Interviewer: A tryptophan reaches from one of the target's helices to meet our minibinder. The target is a DUF4286 domain-containing protein from Sphingobacteriaceae.

Target sequence: MTIIIEEDIDTEWRNWIKSTFIPKISDTSLFISHRILKVLSSPNEGITYCIQFVAESAAQYDQFVSNHALEIMELHTEKFKNRCVSFSTLMEYVE

Starting binder: HNSSGKRHMYWFSFAVLIPGKNYDKLLEGIDEIVQAAEDAELESVFEEVESEEVREELREQMEEHREEDLEEAVEQIEQMKKENQ

Predicted structure:
Amino acid sequence: MTIIIEEDIDTEWRNWIKSTFIPKISDTSLFISHRILKVLSSPNEGITYCIQFVAESAAQYDQFVSNHALEIMELHTEKFKNRCVSFSTLMEYVE
Amino acid sequence: HNSSGKRHMYWFSFAVLIPGKNYDKLLEGIDEIVQAAEDAELESVFEEVESEEVREELREQMEEHREEDLEEAVEQIEQMKKENQ
């Protein structure tokens, strides 16, 4: 017996992230790079991913939050309502 | 623009957990799951940061967010349990 439902959501999520979510964020031109990570050491029955975007300035990040973030994040929320858990973090490094 | 030759880096990280079907077991383990996600996020950032002093500062920033992340994750799992039963 296989665990089909979780893998069906995983495939749908990965396809949608690459075809819609990442392109929409990249089209804002506010970030210089992104990465998708699969968390291999997660102690859960599900699958955990992290997507990271890097901006070079507070102004670019603030512009994303003010003008784009709600719309784009709501697309993910509505698409995967009650099927995924998500949270986001901001980190700043001044070298 | 007056950073004295220093660079500011801003990481927006978006962690997504696609859970299994046992929500009670998921709630029992969620602290460890959030920790694993946050560790993966830090490891990714560390590929661009070699200084141990800066790495420790970033760990502290992540730790400051951990309680919020955990509360948000638990709230979402409880909502999924309610909606999917």

How do they fit together?

Designer: That tryptophan is W13. Binder residues 8 to 18 form a strand that runs past it, pairing with a target strand on either side, while the binder's helices cover the sheet. The structures and every gain or loss in binding are computed, and none has been checked by measurement. Each candidate edits the reference, the best binder so far, and is compared with it.

Interviewer: What does V16D+A36E do?

Designer: It comes out level in the prediction. The binder's V16 nestles against target W13, H76 and C84. Aspartate hydrogen-bonds to target W13, H76 and S86, perhaps offsetting the cost of burying a charge. Binder position 36 stays peripheral. Neither edit is kept.

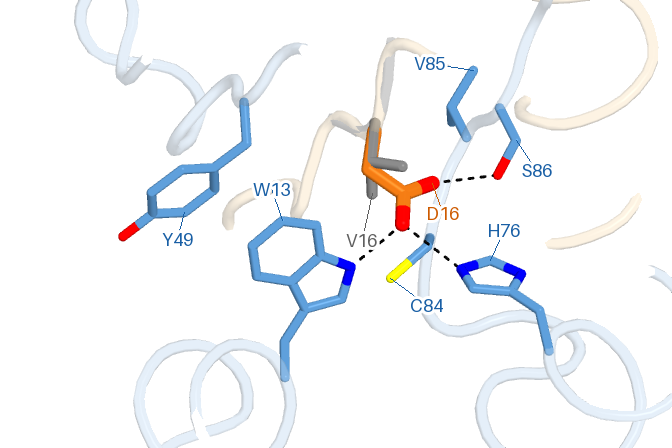
V16D near target W13, H76, C84 and S86, with the old side chain gray, the new one orange and target residues blue. Here and below, any dashes link polar atoms that lie close in one sampled model; only those that persist from model to model count as bonds in the text.

Interviewer: And S13N, in the binder's strand?

Designer: This is predicted to improve binding and becomes the reference. Like serine, asparagine hydrogen-bonds to target Q52 and pairs its backbone with T89. The longer amide may fit better, but unchanged partners leave the gain unexplained.

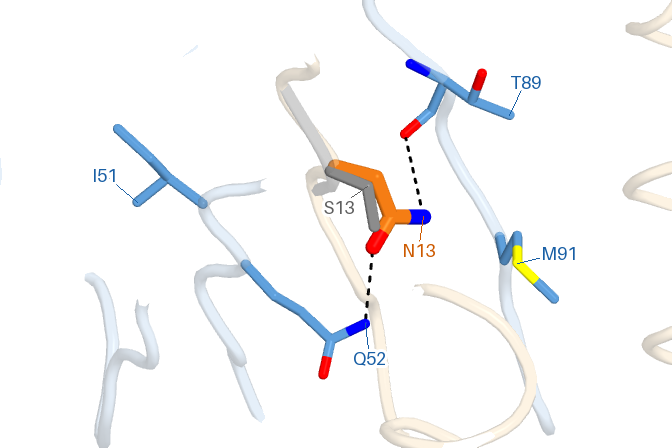
S13N with target I51, Q52, T89 and M91.

Interviewer: What about H65Q, on the second helix?

Designer: Predicted binding is about the same, so the reference stays. Both side chains rest against target T89. Glutamine adds a hydrogen bond to the backbone of target L90, without evident benefit.

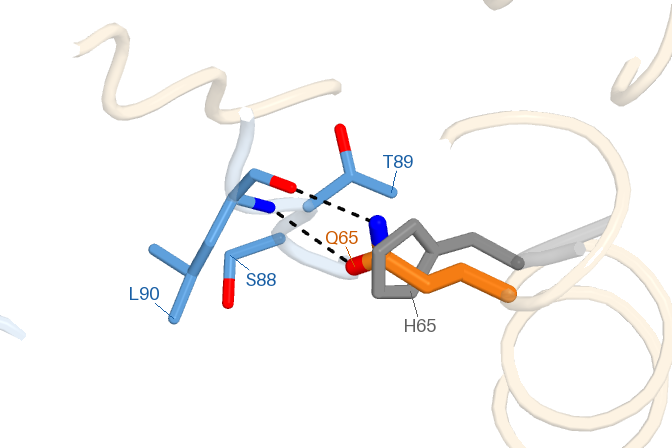
H65Q beside target S88, T89 and L90.

Interviewer: How does Y10F+E50D fare?

Designer: Affinity is expected to hold steady, and we keep neither. Either ring lies against target A55, S57, A58, Y61 and E92, so the hydroxyl seems dispensable. Binder position 50, in a loop, has no lasting contact with either acid.

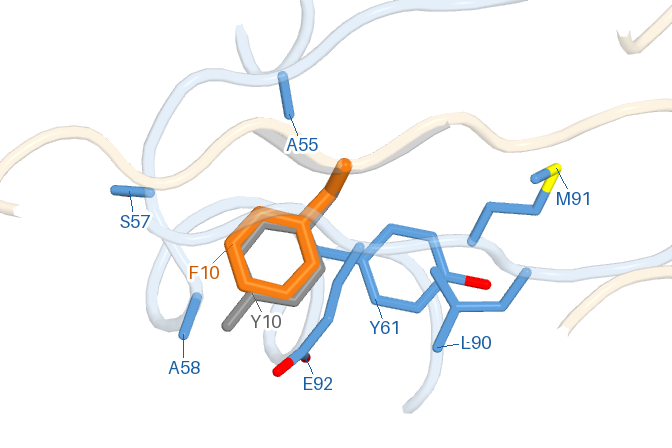
Y10F among target A55, S57, A58, Y61 and E92.

Interviewer: Suppose we remove a charge with D69N?

Designer: The prediction is a tie, leaving the reference in place. This helix residue still leans on target F87, and the amide adds a hydrogen bond to T89. Apparently the charge matters little.

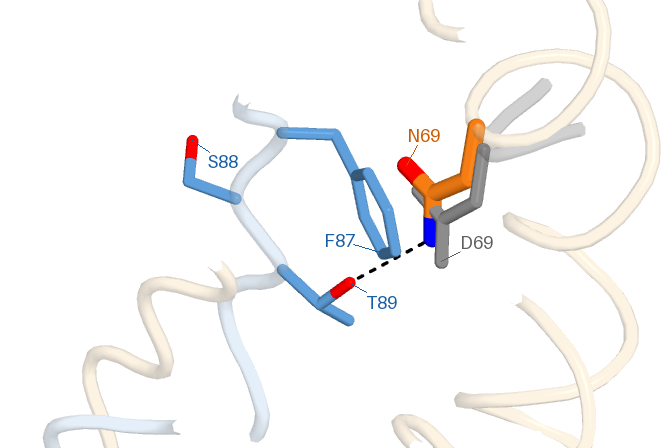
D69N near target F87, S88 and T89.

Interviewer: And L17S, farther along the strand?

Designer: It is predicted to impair binding and is dropped. Leucine covers target G46 and V85. Serine retains backbone pairing with V85 and hydrogen-bonds to target T48, but that probably cannot replace the lost nonpolar cover.

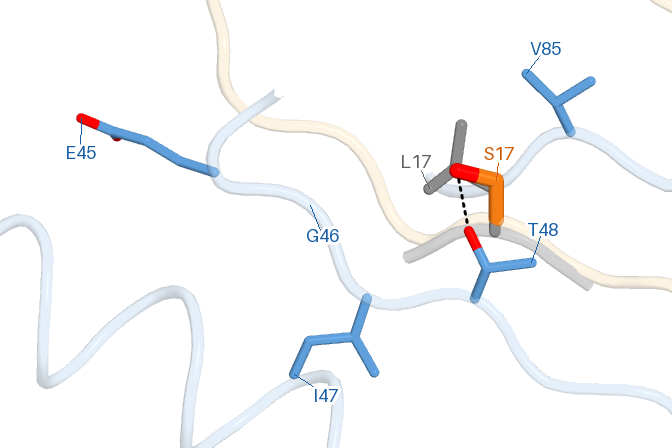
L17S with target G46, T48 and V85.

Interviewer: What happens with R7E, just before the strand?

Designer: That candidate comes out behind in the prediction. Arginine lies along target E95, and their backbones hydrogen-bond. Glutamate loses both interactions and only grazes target Y93. With target E56 also nearby, this corner likely disfavors another acid.

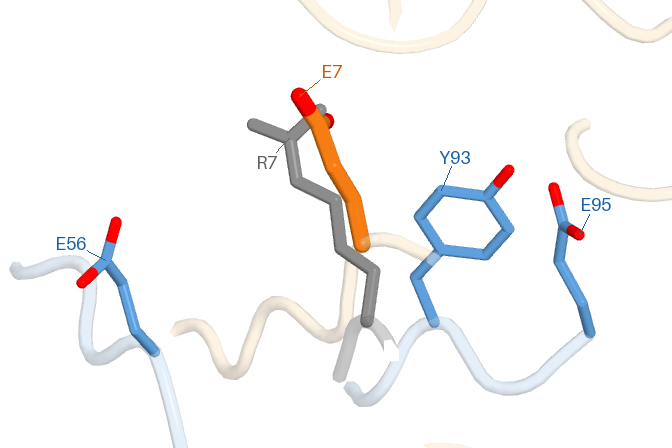
R7E near target E56, Y93 and E95.

Interviewer: And in combination, as R7E+A40I+L42F?

Designer: Expect sharply reduced affinity. The binder's E7 now sits close to the like charge of target E95. On the first helix, I40 reaches target L37, V39 and C50 where alanine made little contact, but F42 gives up leucine's contact with target M91. R7E probably contributes, though the other edits cannot be judged separately. All are discarded.

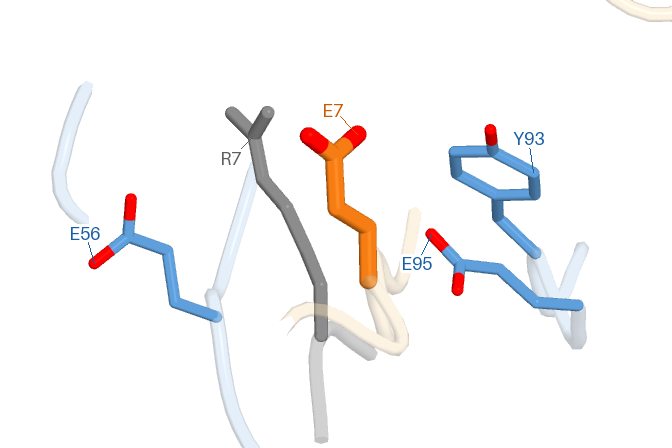
R7E, from the combined candidate, with target E56, Y93 and E95.

Interviewer: What of V16N+K21L+Q61M?

Designer: It falls far behind in the prediction. The binder's N16 loses target H76 and C84 and pairs with I47 instead of Y49, suggesting a slipped strand. Binder L21 meets target E45, where lysine only brushed E6, and M61 loses glutamine's hydrogen bond to the target's E92 backbone. Since aspartate was tolerated at 16, polarity alone is a poor explanation, and no single edit can be blamed.

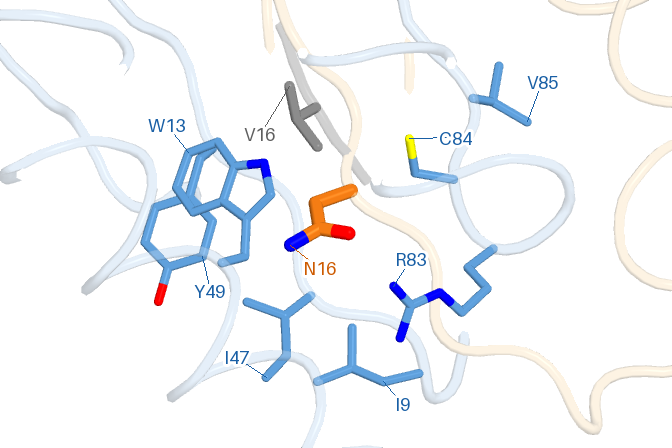
V16N with target W13, I47, Y49 and C84.

Interviewer: How about V45K, on the first helix?

Designer: This is predicted to impair binding severely. Valine and lysine both only skim target Q52 and M91, so their contacts explain little. A long, charged side chain may disturb the helix's seating, since binder M62 also loses target T89.

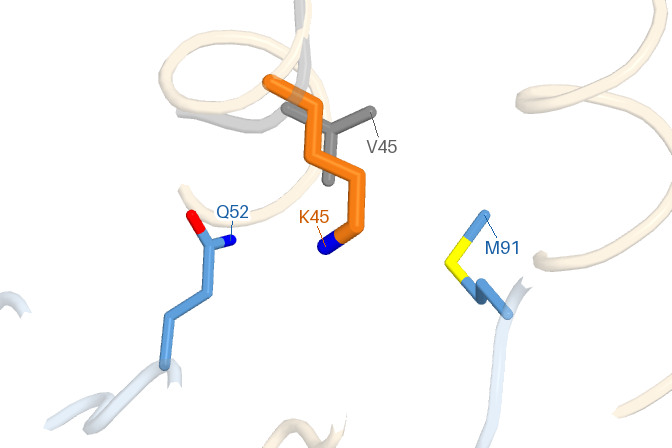
V45K beside target Q52 and M91.

Interviewer: And E47L+V54I+E72A?

Designer: Affinity is expected to drop steeply, and the prediction finds no reliable placement for the binder. In the reference, its E47 forms a salt bridge with target R35, V54 touches target Y93, and E72 grazes target S86 and F87. Losing the salt bridge is a plausible cause, but untested alone.

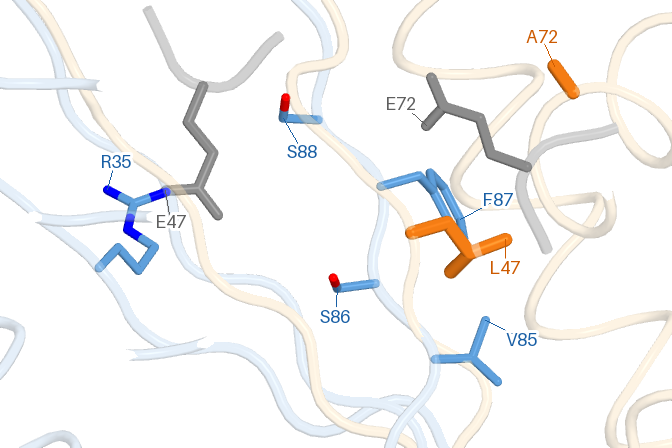
E47L and E72A laid onto the earlier design's pose, near target R35, S86 and F87.

Interviewer: Back on the strand, what does M9L+W11I do?

Designer: It comes out ahead in the prediction and becomes the reference. Methionine offered only backbone pairing with target Y93, while leucine adds side-chain contact with target V54, E56, Y93 and E95. Isoleucine keeps tryptophan's contacts with target Q52, M91 and Y93, losing E92. Its branched shape suits a strand, and the pair may fit more snugly, but the credit is shared.

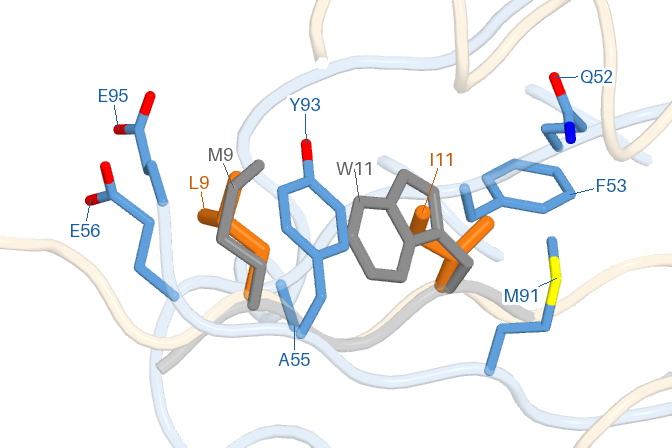
M9L and W11I with target Q52, E56, M91, Y93 and E95.

Interviewer: What about Y10F+E38H+H65Q?

Designer: This is expected to enhance affinity, and all three carry forward. The binder's F10 retains tyrosine's contacts, and Q65 again bonds to the target's L90 backbone. On the first helix, H38 settles against target T89, whereas glutamate only brushed F87. The other two edits made no difference in earlier candidates, which hints at H38, but the reference has changed and E38H is never isolated.

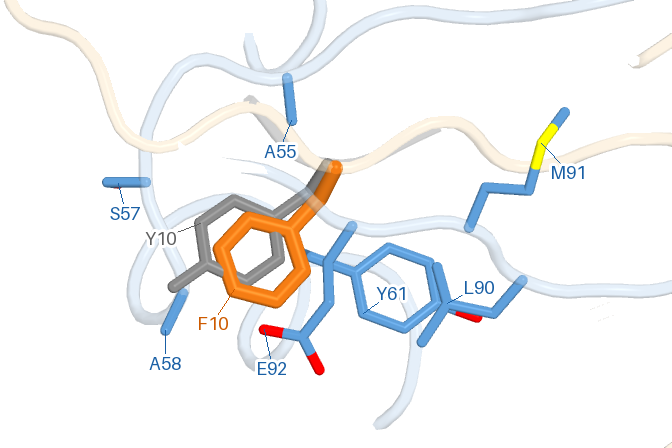
Y10F, from this combination, among target A55, S57, A58, Y61, L90 and E92.

Interviewer: And E48S?

Designer: Predicted binding hardly moves, so the glutamate stays. It is only marginally in touch with target R35 and Y93, and serine has no steady partner, so little seems to be lost.

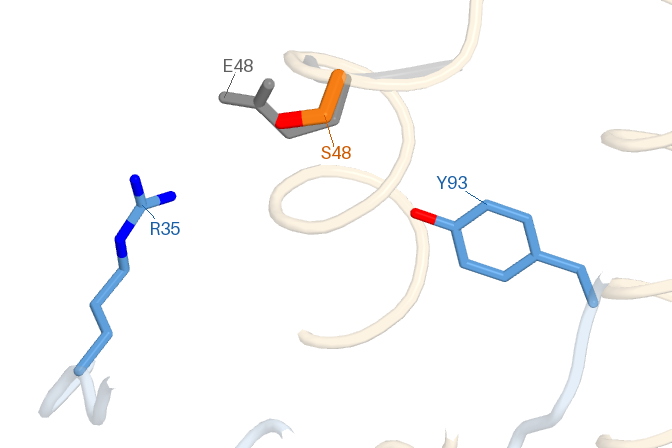
E48S near target R35 and Y93.

Interviewer: How does E83Q compare?

Designer: It draws level in the prediction and is not adopted. Acid and amide both rest against target N82 from the end of the binder's second helix, so the charge looks optional.

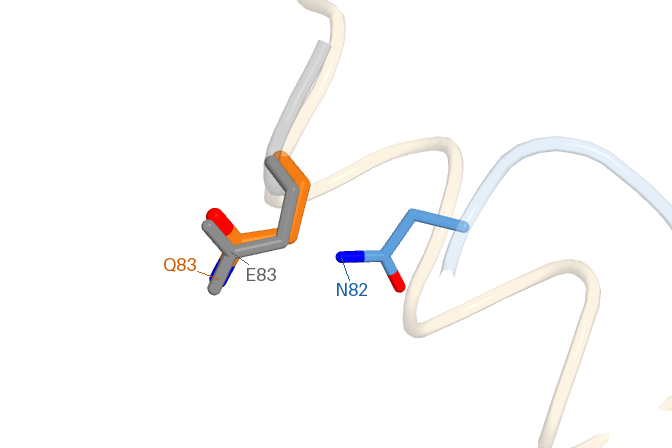
E83Q beside target N82.

Interviewer: What if we enlarge a strand residue with I18W?

Designer: That is expected to reduce affinity greatly. Isoleucine tucks among target I9, D10, W13 and Y49 and pairs with I47. Tryptophan moves out toward target E45 and G46 and pairs with R83, while binder L17 takes over contact with I9 and W13. The ring appears too big for the pocket, throwing the strand out of register.

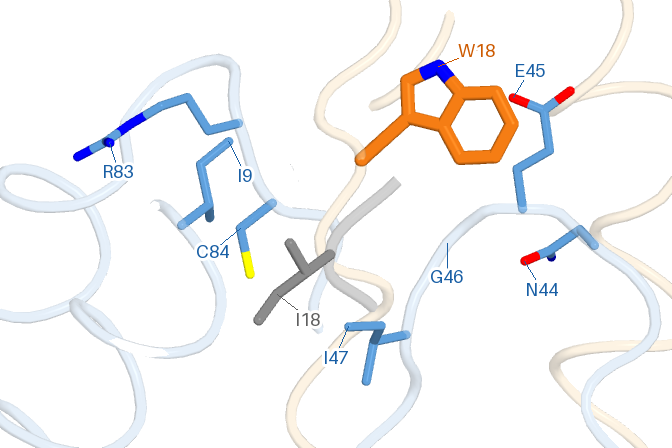
I18W with target I9, E45, G46, I47 and R83.

Interviewer: And G20S, in the following loop?

Designer: No real change in affinity is predicted, so glycine remains. Serine preserves the backbone bond to target E45 and adds further hydrogen bonds to it. Water may compete for such bonds, limiting their value.

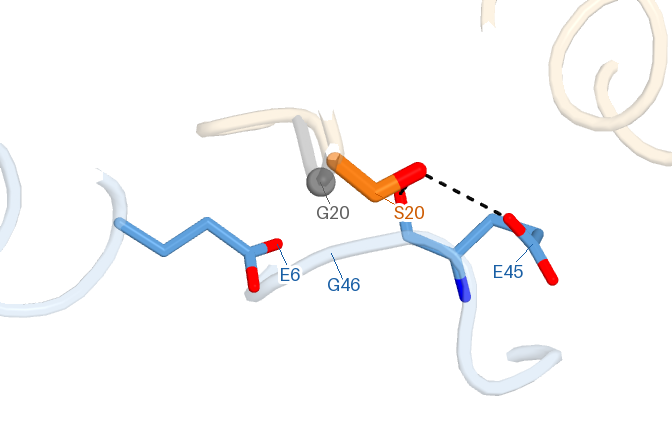
G20S near target E6, E45 and G46.

Interviewer: What does A15P+V45I give?

Designer: It comes out behind in the prediction and is set aside. Proline still contacts and pairs with target F87, but it lacks the backbone NH a strand normally donates. Binder V45 now touches target M91 and Y93, and isoleucine keeps only Y93. Either edit could be responsible.

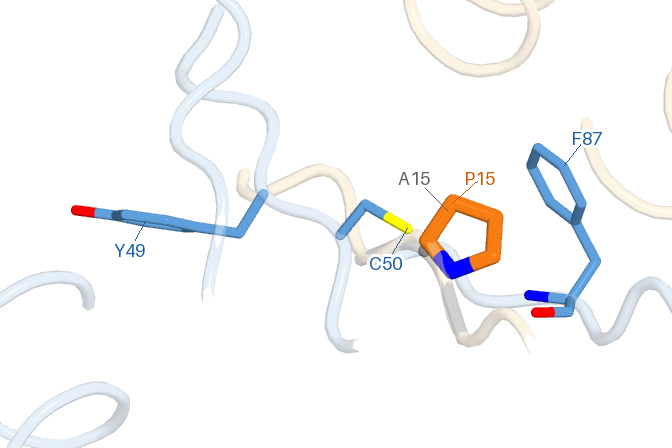
A15P with target Y49, C50 and F87.

Interviewer: And F10Y+D69N?

Designer: Predicted affinity is essentially unchanged, and the reference stands. Tyrosine adds a hydrogen bond to target E92, while asparagine stays against target F87 and bonds to the S88 backbone. Again, extra hydrogen bonds bring no evident gain.

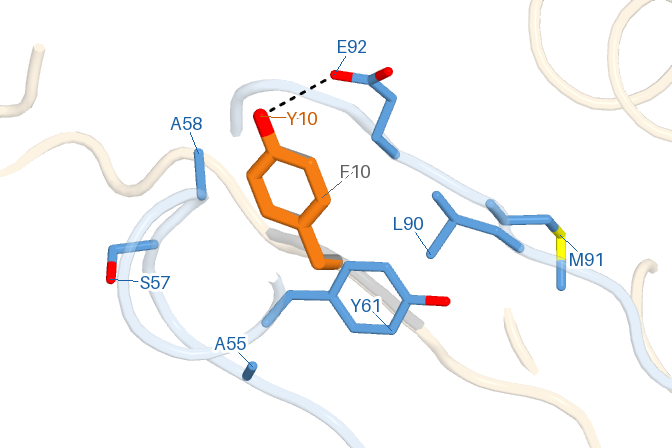
F10Y among target A55, S57, A58, Y61, L90 and E92.

Interviewer: Which design is best overall?

Designer: The one carrying M9L+Y10F+W11I+S13N+E38H+H65Q. It comes out far ahead of the start in the prediction, with a confidently modelled interface.

Final binder: HNSSGKRHLFIFNFAVLIPGKNYDKLLEGIDEIVQAAHDAELESVFEEVESEEVREELREQMEEQREEDLEEAVEQIEQMKKENQ

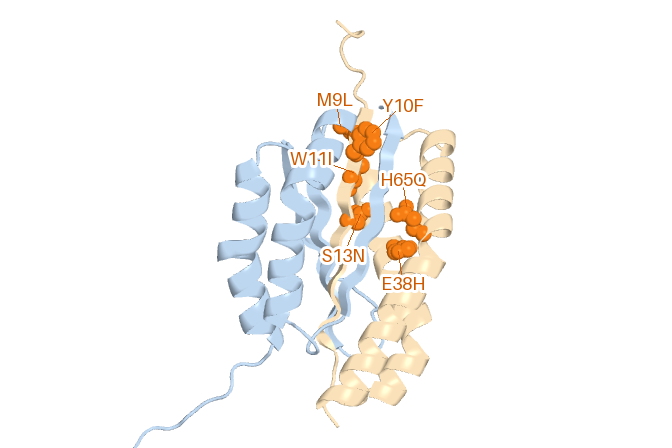
The final complex, with the target pale blue, the binder pale orange and side chains that differ from the start as orange spheres.

Interviewer: So what does this target want from a binder?

Designer: The predictions favor a strand paired in register along both sides. On the binder, that means branched nonpolar residues at 9 and 11 near target Y93, either aromatic ring tried at 10, and asparagine at 13 facing target Q52. Leucine at 17 covers target V85, and isoleucine at 18 fits beside target W13. Binder F12 and F14 fill a largely nonpolar surface around target M73, though neither is varied.

Around the strand, they favor binder R7 by target E56 and E95, valine at 45, and H38 and Q65 against target T89, with those two supported only in combination. Binder E47 facing target R35 seems worth preserving. Avoid an acid at 7, serine at 17, a bulky ring at 18, lysine at 45 and possibly proline within the strand. Extra hydrogen bonds alone earn little in these predictions.